# Mutating a nanobody against a clostridial glucose-6-phosphate isomerase

The target was glucose-6-phosphate isomerase from Clostridia, possibly a single domain of it.

Target sequence: MILGKHFTLEASGLLTFAGGVLAPEPDIRRLADVLPVLYADVPPSDRPLYYMYRGVCLEKDRELYQQHDIRYDITVLLPGTIGKEYIKTVGHFHPLKPHSSETYPEYYEVLDGEAIYLLQKNNRSGEVEEIMAVEAKKGDKVFIPPAYGHVTINPGSQPLVMANLIESHFSSLYGPFREKRGAAYYYLEGEDGKGDFVKNTHYQNSVALKMVAAPNLSQPINIVKNKSLYEAFVAEPEAFKILK

Starting nanobody: EVQLVESGGGVVQPGGSLRLSCAASGFTLSGYEMYWYRQAAGIERELIASIFGSSDKNYVDSVKGRFTISRDNSENTMYLQMNSLRAEDTGLYYCAREDDAKVNIYRPILEFMGYWGQGTLVTVSS

Folding the sequences together gives this model.
């Protein structure tokens, strides 16, 4: 699914979908919803931070997505900062799959703008085991492995438009990040206008942040160059069973 | 002290509707993911719906399109609107909140529910 062909981005950050596209009303995350994970203490407000369209597909593909229990979501993160911190998602972990010791993974792609995907794995005591910042640009795909929670950061001056493929029926777990006031690092605007990662001292142990560009990560699914996750799934849905 | 109090249960015919309420005290609802569970006789509690923020709502397949979860932050109250009720919807309905000290991604979600209401009974029978 390609920005401009199937939907357009309005100045507000909302999307307008073309005919033949099934899309819900967006879930809106506002400043008041994100307070528990922010670096700064700021008053609550209705200021929108990001819009989530959960379950977007072409009408002709609806049954295919339902049959496979996979959902394609589109999220728009507005540019800017809250205090010094770049706009980010609340962040979450995924639950265990039924009768399994593995959690659900997720696959992201950047449709427009820039993203940093902050991936965090905790040990069973809630201490940080690994944390990685994955830099992604338009066209990049980022796989979120089992056991990793994630926070998406918009480091740029333009709206970030991203999409994901995910198993359609589980509920996300927000508690681990809420308990620690976010992930192990915050991404703050520096004096030169460039972002810097700052440690979150609510975590007692400190693990060094790894920086990776998305193209340098191995992919668990071989996706044809220049195909979106949407197109790749429709063409070969069985290749995506790792998501279930 | 965190407290959750359910109300709105009752007896209804198949196809009918009920609205359940969960009044919260001792914490601010808007900052937490909130859950509805139900328990039929002889069965473990089943998650049926959850809500985070103003609009992040999830449902189990058996209630999608029939049940709507919502909340009113000014009243610190969560709701469950149940429409097109079926006999299999009969059970004790609980609202619940995670205990942040118990949260562990390596365990089932039910295991880190630390706060429950008393339950409100819903009976669907002709």
């Amino acid at each position: 699914m390609i920005l401009g062909k199937h939907f357009t981005l309005e100045a507000s950050g909302l999307l307008t979908f073309a005919g033949g596209v099934l899309a819900p009303e967006p879930d809106i995350r506002r400043l008041a919803d994100v307070l528990p994970v922010l670096y700064a203490d700021v008053p609550p407000s209705d200021r929108p931070l990001y819009y989530m369209y959960r379950g977007v597909c072409l009408e002709k593909d609806r049954e295919l997505y339902q049959q496979h229990d996979i959902r394609y979501d589109i999220t728009v993160l507005l540019p800017g900062t809250i205090g010094k911190e770049y706009i980010k998602t609340v962040g979450h972990f995924h639950p265990l799959k039924p009768h399994s010791s593995e959690t659900y993974p997720e696959y992201y792609e950047v449709l427009d703008g820039e993203a940093i995907y902050l991936l965090q794995k905790n040990n069973r005591s809630g201490e940080v085991e690994e944390i990685m910042a994955v830099e992604a640009k338009k066209g990049d795909k980022v796989f979120i492995p089992p056991a990793y929670g994630h926070v998406t950061i918009n480091p740029g001056s333009q709206p970030l438009v991203m999409a994901n493929l995910i198993e359609s029926h589980f509920s996300s777990l927000y508690g681990p990040f809420r308990e620690k006031r976010g992930a192990a690092y915050y991404y703050l605007e520096g004096e030169d206008g460039k972002g810097d990662f700052v440690k979150n001292t609510h975590y007692q142990n400190s693990v060094a942040l790894k920086m990776v560009a998305a193209p340098n990560l191995s992919q668990p699914i071989n996706i044809v160059k220049n195909k979106s996750l949407y197109e790749a799934f429709v063409a070969e849905p069985e290749a995506f069973k790792i998501l279930k | 002290e965190v407290q959750l109090v359910e109300s709105g249960g009752g007896v209804v015919q198949p196809g009918g509707s009920l609205r359940l309420s969960c009044a919260a005290s001792g914490f601010t609802l808007s900052g937490y993911e909130m859950y509805w569970y139900r328990q039929a006789a002889g069965i473990e509690r089943e998650l049926i719906a959850s809500i985070f923020g103003s609009s992040d709502k999830n449902y189990v397949d058996s209630v999608k399109g029939r049940f709507t979860i919502s909340r009113d932050n000014s009243e610190n109250t969560m709701y469950l609107q149940m429409n097109s009720l079926r006999a299999e919807d009969t059970g004790l309905y609980y609202c619940a909140r995670e205990d942040d000290a118990k949260v562990n991604i390596y365990r089932p979600i039910l295991e880190f529910m630390g706060y429950w209401g008393q339950g409100t009974l819903v009976t669907v029978s002709s």

All structures and binding effects were computed with a model, not measured. Numbering is sequential along each chain and follows no antibody scheme. Residues belong to the binder unless marked as the target's.

The starting design sat mainly against target residues 169 to 178. Tyr32 in CDR1 lay against target Arg178, which formed salt bridges with Glu98 and Asp100 in CDR3. In CDR2, Phe52 rested on target Arg29, Val90 and Tyr174. Ile105, Ile109 and Phe112 of CDR3 gathered around target Leu173.

## 1. Glu98 to Ile, Asp100 to Glu, Ile105 to Phe, Phe112 to Ile

Modelled with the target, this variant seemed a far weaker binder. It had no reliable pose, so its contacts could not be read. Altering both acids at target Arg178 or reshaping the packing around target Leu173 could have been responsible. The starting design remained the template, the best design so far.

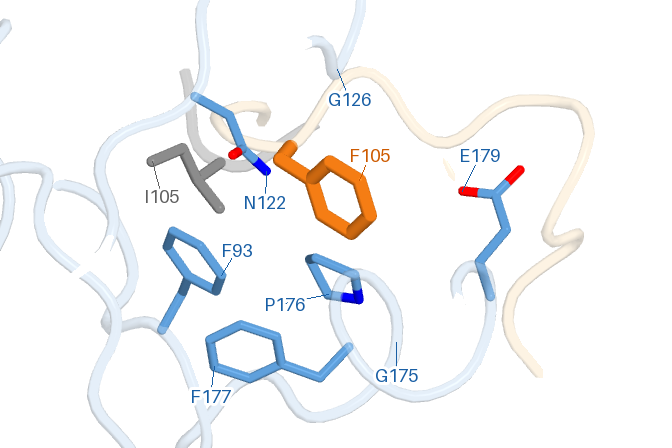
Ile105 to Phe overlaid on the template's pose near target Phe93 and Pro176, with the old side chain gray, the new one orange and target residues blue. Here and below, any dashes link polar atoms that lie close in one sampled model; only those that persist from model to model count as bonds in the text.

## 2. Ser30 to Arg

With Ser30 changed to Arg, predicted binding went up. This CDR1 serine had no lasting contact, whereas arginine reached target Ala32 and formed a salt bridge with target Asp33. The new charge pair probably outweighed the loss of Asn58's packing on target Ser171. This variant became the template.

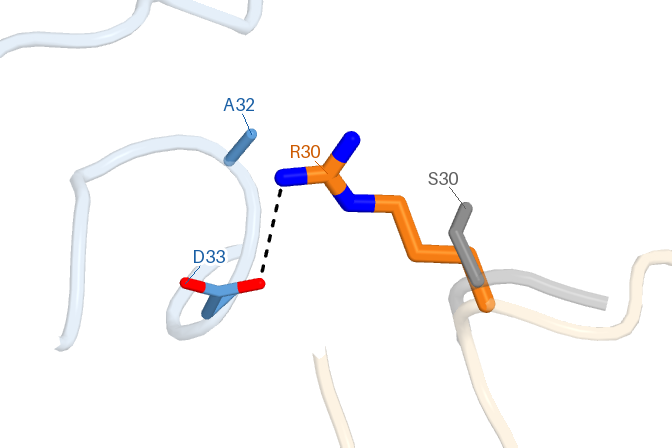
Ser30 to Arg, with target Ala32 and Asp33.

## 3. Val103 to Tyr, Tyr106 to Arg

The sequence containing these CDR3 mutations was predicted to bind far more loosely and was dropped. Val103 had rested on target Pro176, while Tyr106 had hydrogen-bonded to the backbone of target Asn122 and lain against target Arg124. No trustworthy pose emerged, leaving crowding at 103 and charge repulsion at 106 as guesses.

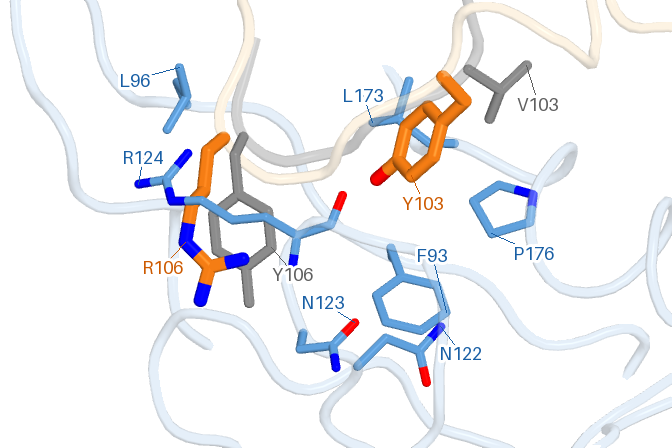
Val103 to Tyr and Tyr106 to Arg overlaid on the template's pose, with target Asn122, Arg124 and Pro176.

## 4. Asn58 to His, Ile105 to Pro

What this pair did was boost predicted binding. In CDR2, Asn58 had only grazed the target, but histidine hydrogen-bonded to target Ser171 and the backbone of target Phe170, while Ser50 lost its hydrogen bond. Pro105 kept contact with target Phe93 and Leu173, gave up target Ala147, and may have stiffened CDR3. Either mutation could explain the gain, and both entered the template.

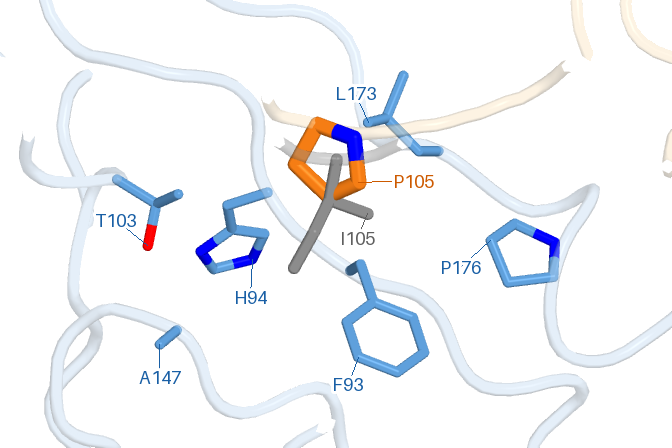
Ile105 to Pro, with target Phe93, Ala147 and Leu173.

## 5. Glu98 to Leu, Arg107 to Glu

In the modelled complex, this CDR3 variant appeared to be a stronger binder. Arg107 had no stable partner, whereas Glu107 formed a salt bridge with target Arg124. Glu98 by now only brushed target Gly175 and Arg178, and leucine was similarly marginal at target Leu173. Matching the target arginine's charge seemed the likelier benefit, though it was not tested alone. Both mutations were kept.

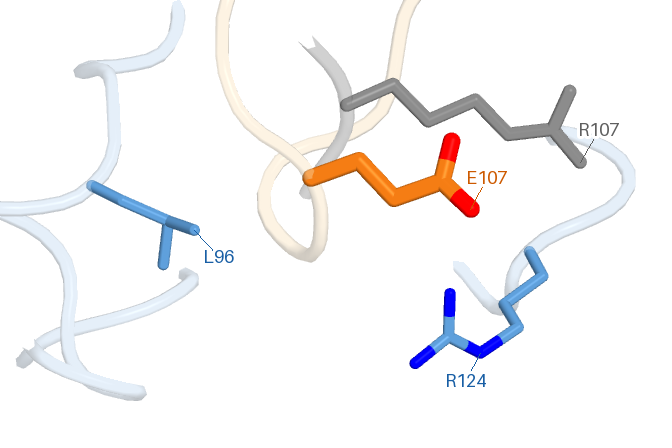
Arg107 to Glu, with target Leu96 and Arg124.

## 6. His58 to Asn, Leu110 to Ser, Phe112 to Leu, Met113 to Pro

When these mutations were made, computed binding rose. The restored Asn58 kept the hydrogen bond to target Phe170's backbone and added one to target Ser171. The three CDR3 positions had no persistent contact before or after, yet nearby Pro108 and Ile109 gained packing on target Leu96 and Pro95, respectively. The loop may have settled differently. All four mutations were carried forward.

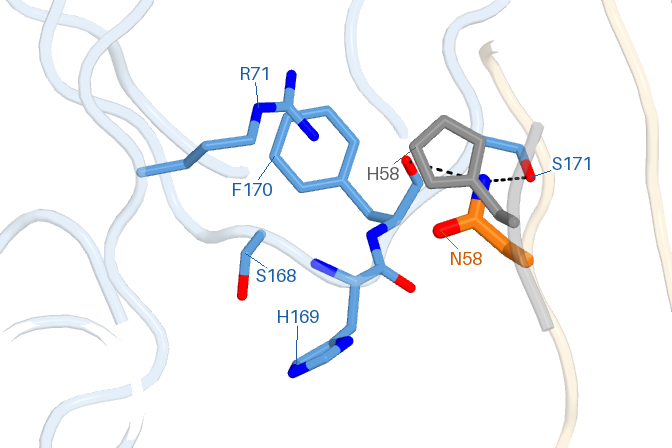
His58 to Asn, with target His169, Phe170 and Ser171.

## 7. Tyr32 to Leu, Leu98 to Asn

The sequence carrying this pair bound far more loosely in the model and was set aside. Leu32 still lay against target Arg178, while Asn98 lost leucine's faint contact with target Leu173. Leu112 gained packing there, but Val103, Pro108 and Ile109 each lost a hydrophobic contact, suggesting a wider disturbance of CDR3.

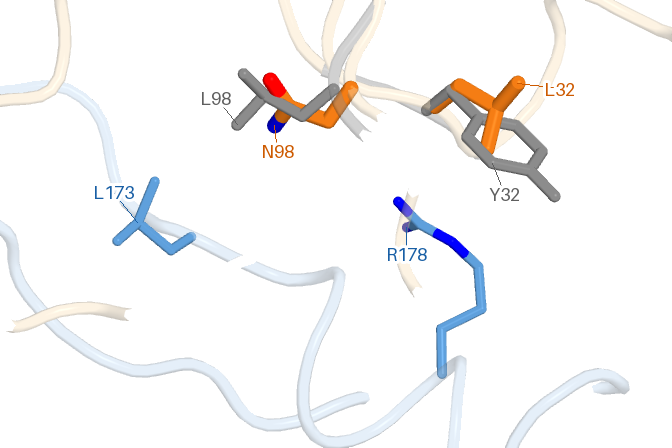
Tyr32 to Leu and Leu98 to Asn, with target Leu173 and Arg178.

## 8. Asp99 to Ile

The effect of Asp99 to Ile was to strengthen predicted binding, and it joined the template. Neither residue at this CDR3 position steadily touched the target. Ala101 replaced Asp100 in packing against target Glu179, and Glu33 lost a hydrogen bond to the backbone of target Gly175. These contacts did not explain the gain.

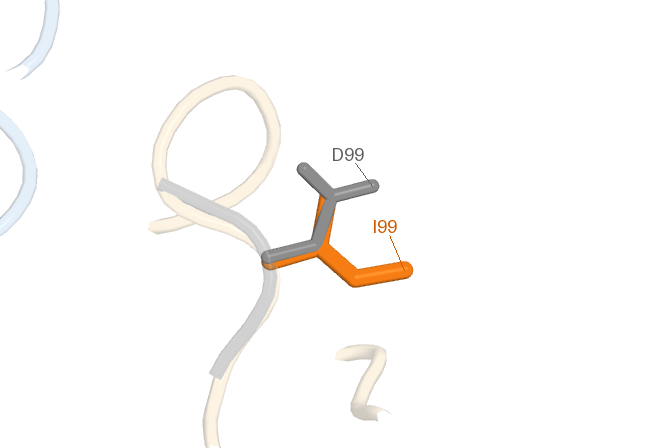
Asp99 to Ile, with no target residue close enough to draw.

## 9. Asp100 to Glu, Glu107 to Val

Modelled in complex, this variant looked a much weaker binder, and the template stood. Glu100 kept the salt bridge to target Arg178 and stayed near the like charge of target Glu179, but lost packing on target Gly175. Val107 gave up the salt bridge to target Arg124 and scarcely reached target Leu96. Both the missing charge and the longer acid may have cost something.

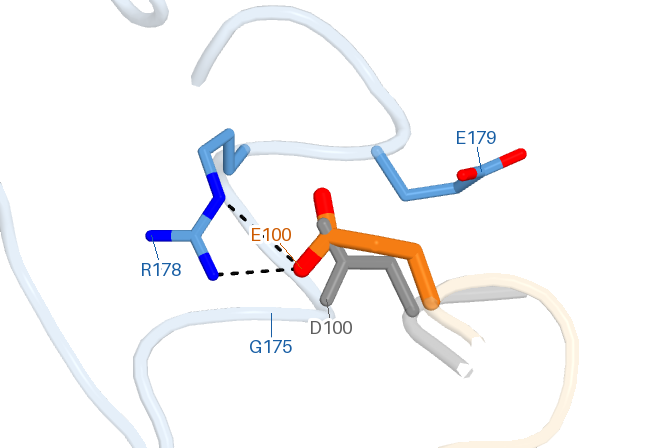
Asp100 to Glu, with target Gly175, Arg178 and Glu179.

## 10. Arg30 to Lys, Ser54 to Asp, Pro105 to Lys, Ile109 to Met

With these mutations, predicted binding fell sharply, and none was kept. In the template, Arg30 paired with target Asp33, Ser54 hydrogen-bonded to target Asp27, Pro105 rested on target Phe93, and Ile109 on target Pro95 and Leu173. The variant could not be placed reliably. A charged lysine against target Phe93 was one plausible problem among several.

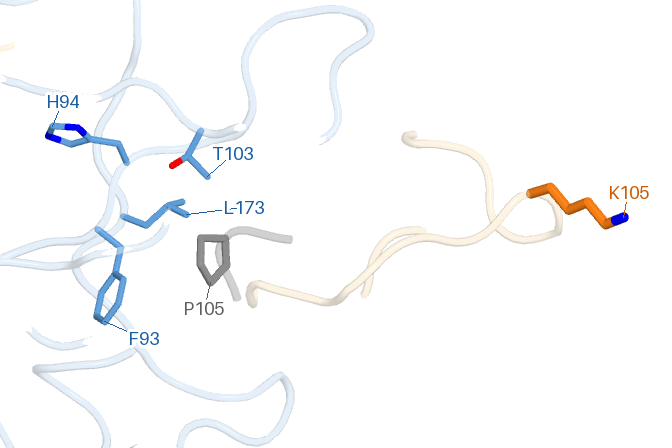
Pro105 to Lys overlaid on the template's pose, with target Phe93, His94 and Leu173.

## 11. Asn58 to Gly, Ala101 to Arg, Tyr106 to Phe, Ile109 to Ala

This sequence was computed to bind much more loosely, with no dependable pose, and was discarded. It removed the hydrogen-bonding side chain of Asn58, the hydroxyl of Tyr106 and most of Ile109's bulk against target Pro95 and Leu173. Any attraction between Arg101 and target Glu179 apparently failed to compensate.

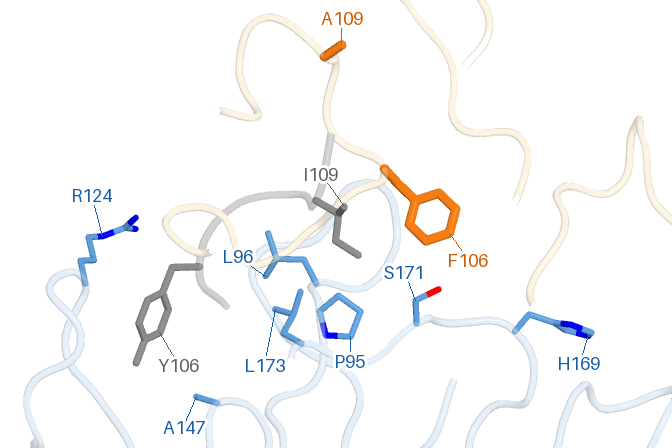
Tyr106 to Phe and Ile109 to Ala overlaid on the template's pose, with target Pro95, Arg124 and Leu173.

## 12. Phe52 to Ala, Glu107 to Trp

What these mutations did was greatly reduce predicted binding, so the template was unchanged. Alanine removed the ring that lay on target Arg29 and Tyr174, and tryptophan removed the charge paired with target Arg124. Either loss might explain why no convincing pose remained.

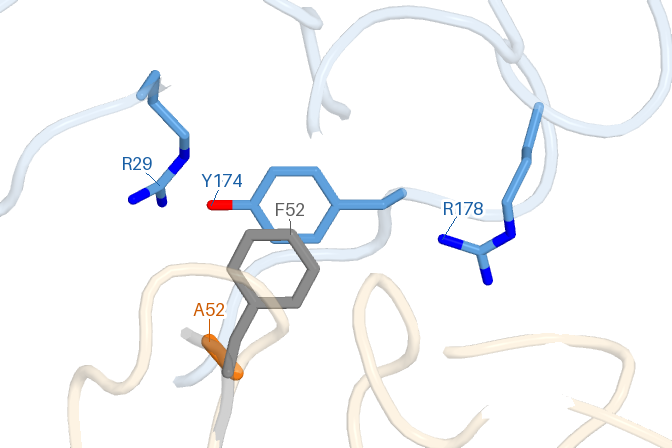
Phe52 to Ala overlaid on the template's pose, with target Arg29, Tyr174 and Arg178.

## 13. Asp100 to Trp

The Asp100 to Trp variant, as modelled, seemed a far weaker binder and was not kept. Aspartate had fitted against target Gly175 and paired with target Arg178, whereas tryptophan gave no reliable pose. This single mutation suggested that a small acid suited the site despite nearby target Glu179, though lost charge and added bulk could not be separated.

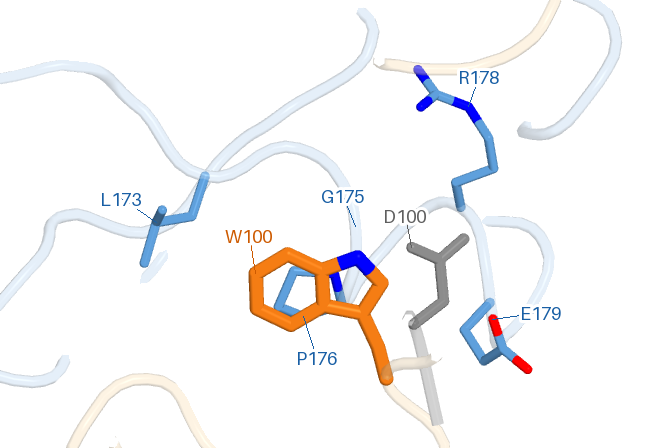
Asp100 to Trp, with target Gly175, Arg178 and Glu179.

## 14. Ser54 to Glu, Ala101 to Ser

After these mutations, predicted binding stayed about level, and the template was retained. In CDR2, Glu54 lost serine's hydrogen bond to target Asp27 and only skimmed that residue. Ser101 lay against target Glu179 as alanine had. The hydrogen bond therefore seemed dispensable.

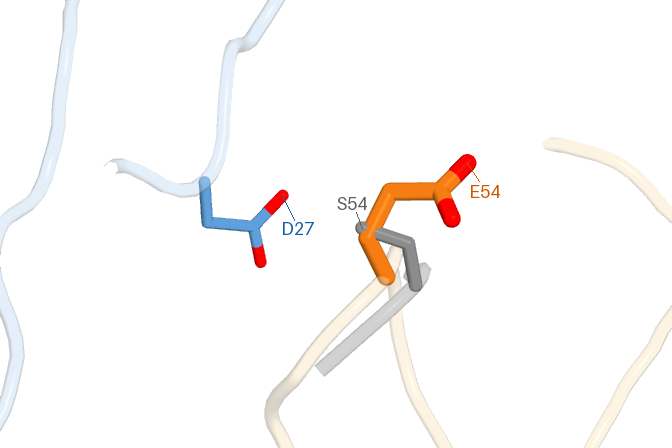
Ser54 to Glu, with target Asp27.

## 15. Arg30 to Ser, Ser54 to Glu, Glu107 to Val, Ile109 to Pro

The sequence with these mutations was predicted to bind more loosely and was dropped. Ser30 and Val107 lost the salt bridges to target Asp33 and Arg124, and Glu54 put negative charge near target Asp27. Pro109 still touched target Pro95 but no longer target Leu173. New contacts from Ser55, Asn58 and Tyr106 may have softened these losses.

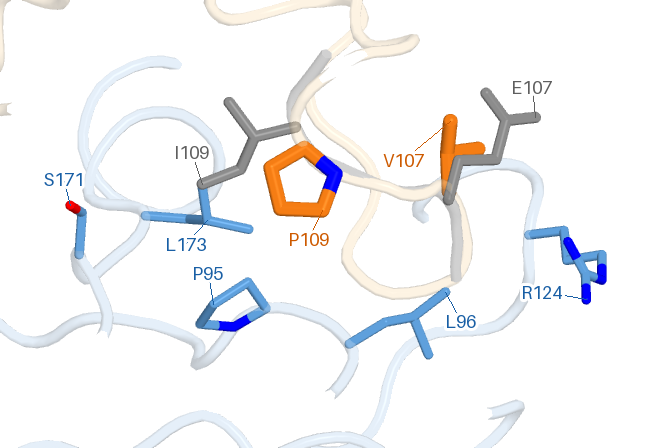
Ile109 to Pro and Glu107 to Val, with target Pro95, Leu96, Arg124 and Leu173.

## 16. Asp56 to Phe, Ala101 to Lys

The effect of this pair was a steep drop in predicted binding, and neither mutation was kept. In CDR2, Asp56 had lain against target Arg54, whereas phenylalanine met target Arg29, Asp33, Val90 and Tyr174 in a shifted pose. Lys101 still touched target Glu179. Despite some new contacts, Arg30 lost its salt bridge and Gly31 and Tyr32 lost target Arg178, so the shift probably cost CDR1 its hold.

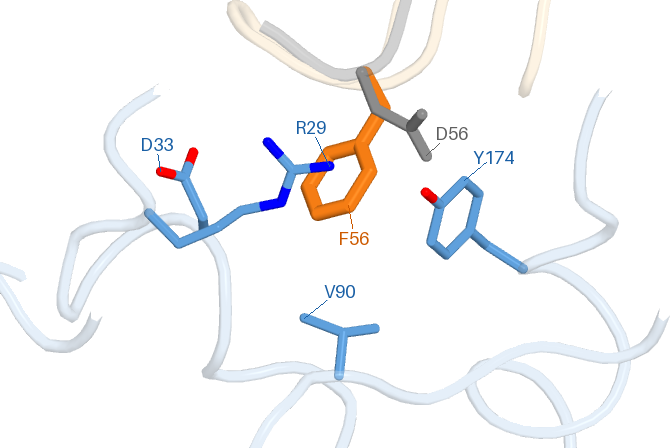
Asp56 to Phe, with the template overlaid on the new pose near target Arg29, Asp33, Val90 and Tyr174.

## The best design

Variant 8 was the best overall, with far stronger predicted binding than the start and a confidently modelled interface. It carried Ser30 to Arg, Glu98 to Leu, Asp99 to Ile, Ile105 to Pro, Arg107 to Glu, Leu110 to Ser, Phe112 to Leu and Met113 to Pro. Position 58 had returned to Asn.

Final sequence: EVQLVESGGGVVQPGGSLRLSCAASGFTLRGYEMYWYRQAAGIERELIASIFGSSDKNYVDSVKGRFTISRDNSENTMYLQMNSLRAEDTGLYYCARLIDAKVNPYEPISELPGYWGQGTLVTVSS

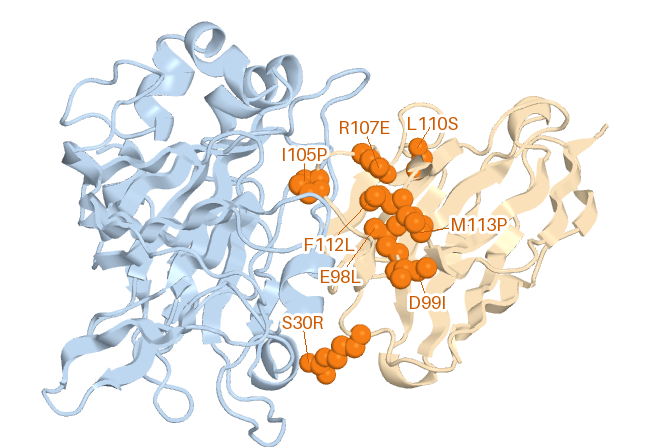
The final complex, with the target pale blue, the binder pale orange and side chains that differ from the start as orange spheres.

## What this target wants from a binder

The predictions favored complementary charges at three sites: arginine at 30 for target Asp33, a short acid at 100 for target Arg178, and glutamate at 107 for target Arg124. Single mutations supported the first two, while 107 only ever changed alongside other positions.

On the evidence of combined mutations, they also favored aromatic rings at 32, 52 and 106, each against a target arginine, and a hydrogen-bonding side chain at 58 for target Phe170 and Ser171. Nonpolar Val103, Pro105, Pro108 and Ile109 covered target Phe93, Pro95, Leu96, Leu173 and Pro176. Isoleucine was preferred to aspartate at 99 even without steady contact, and 54 and 101 tolerated some change.

The predictions argued against a bulky residue at 100, and against combinations that removed the salt bridges, trimmed Phe52 or Ile109, placed positive charge at 105 or 106, or put a large ring at 56.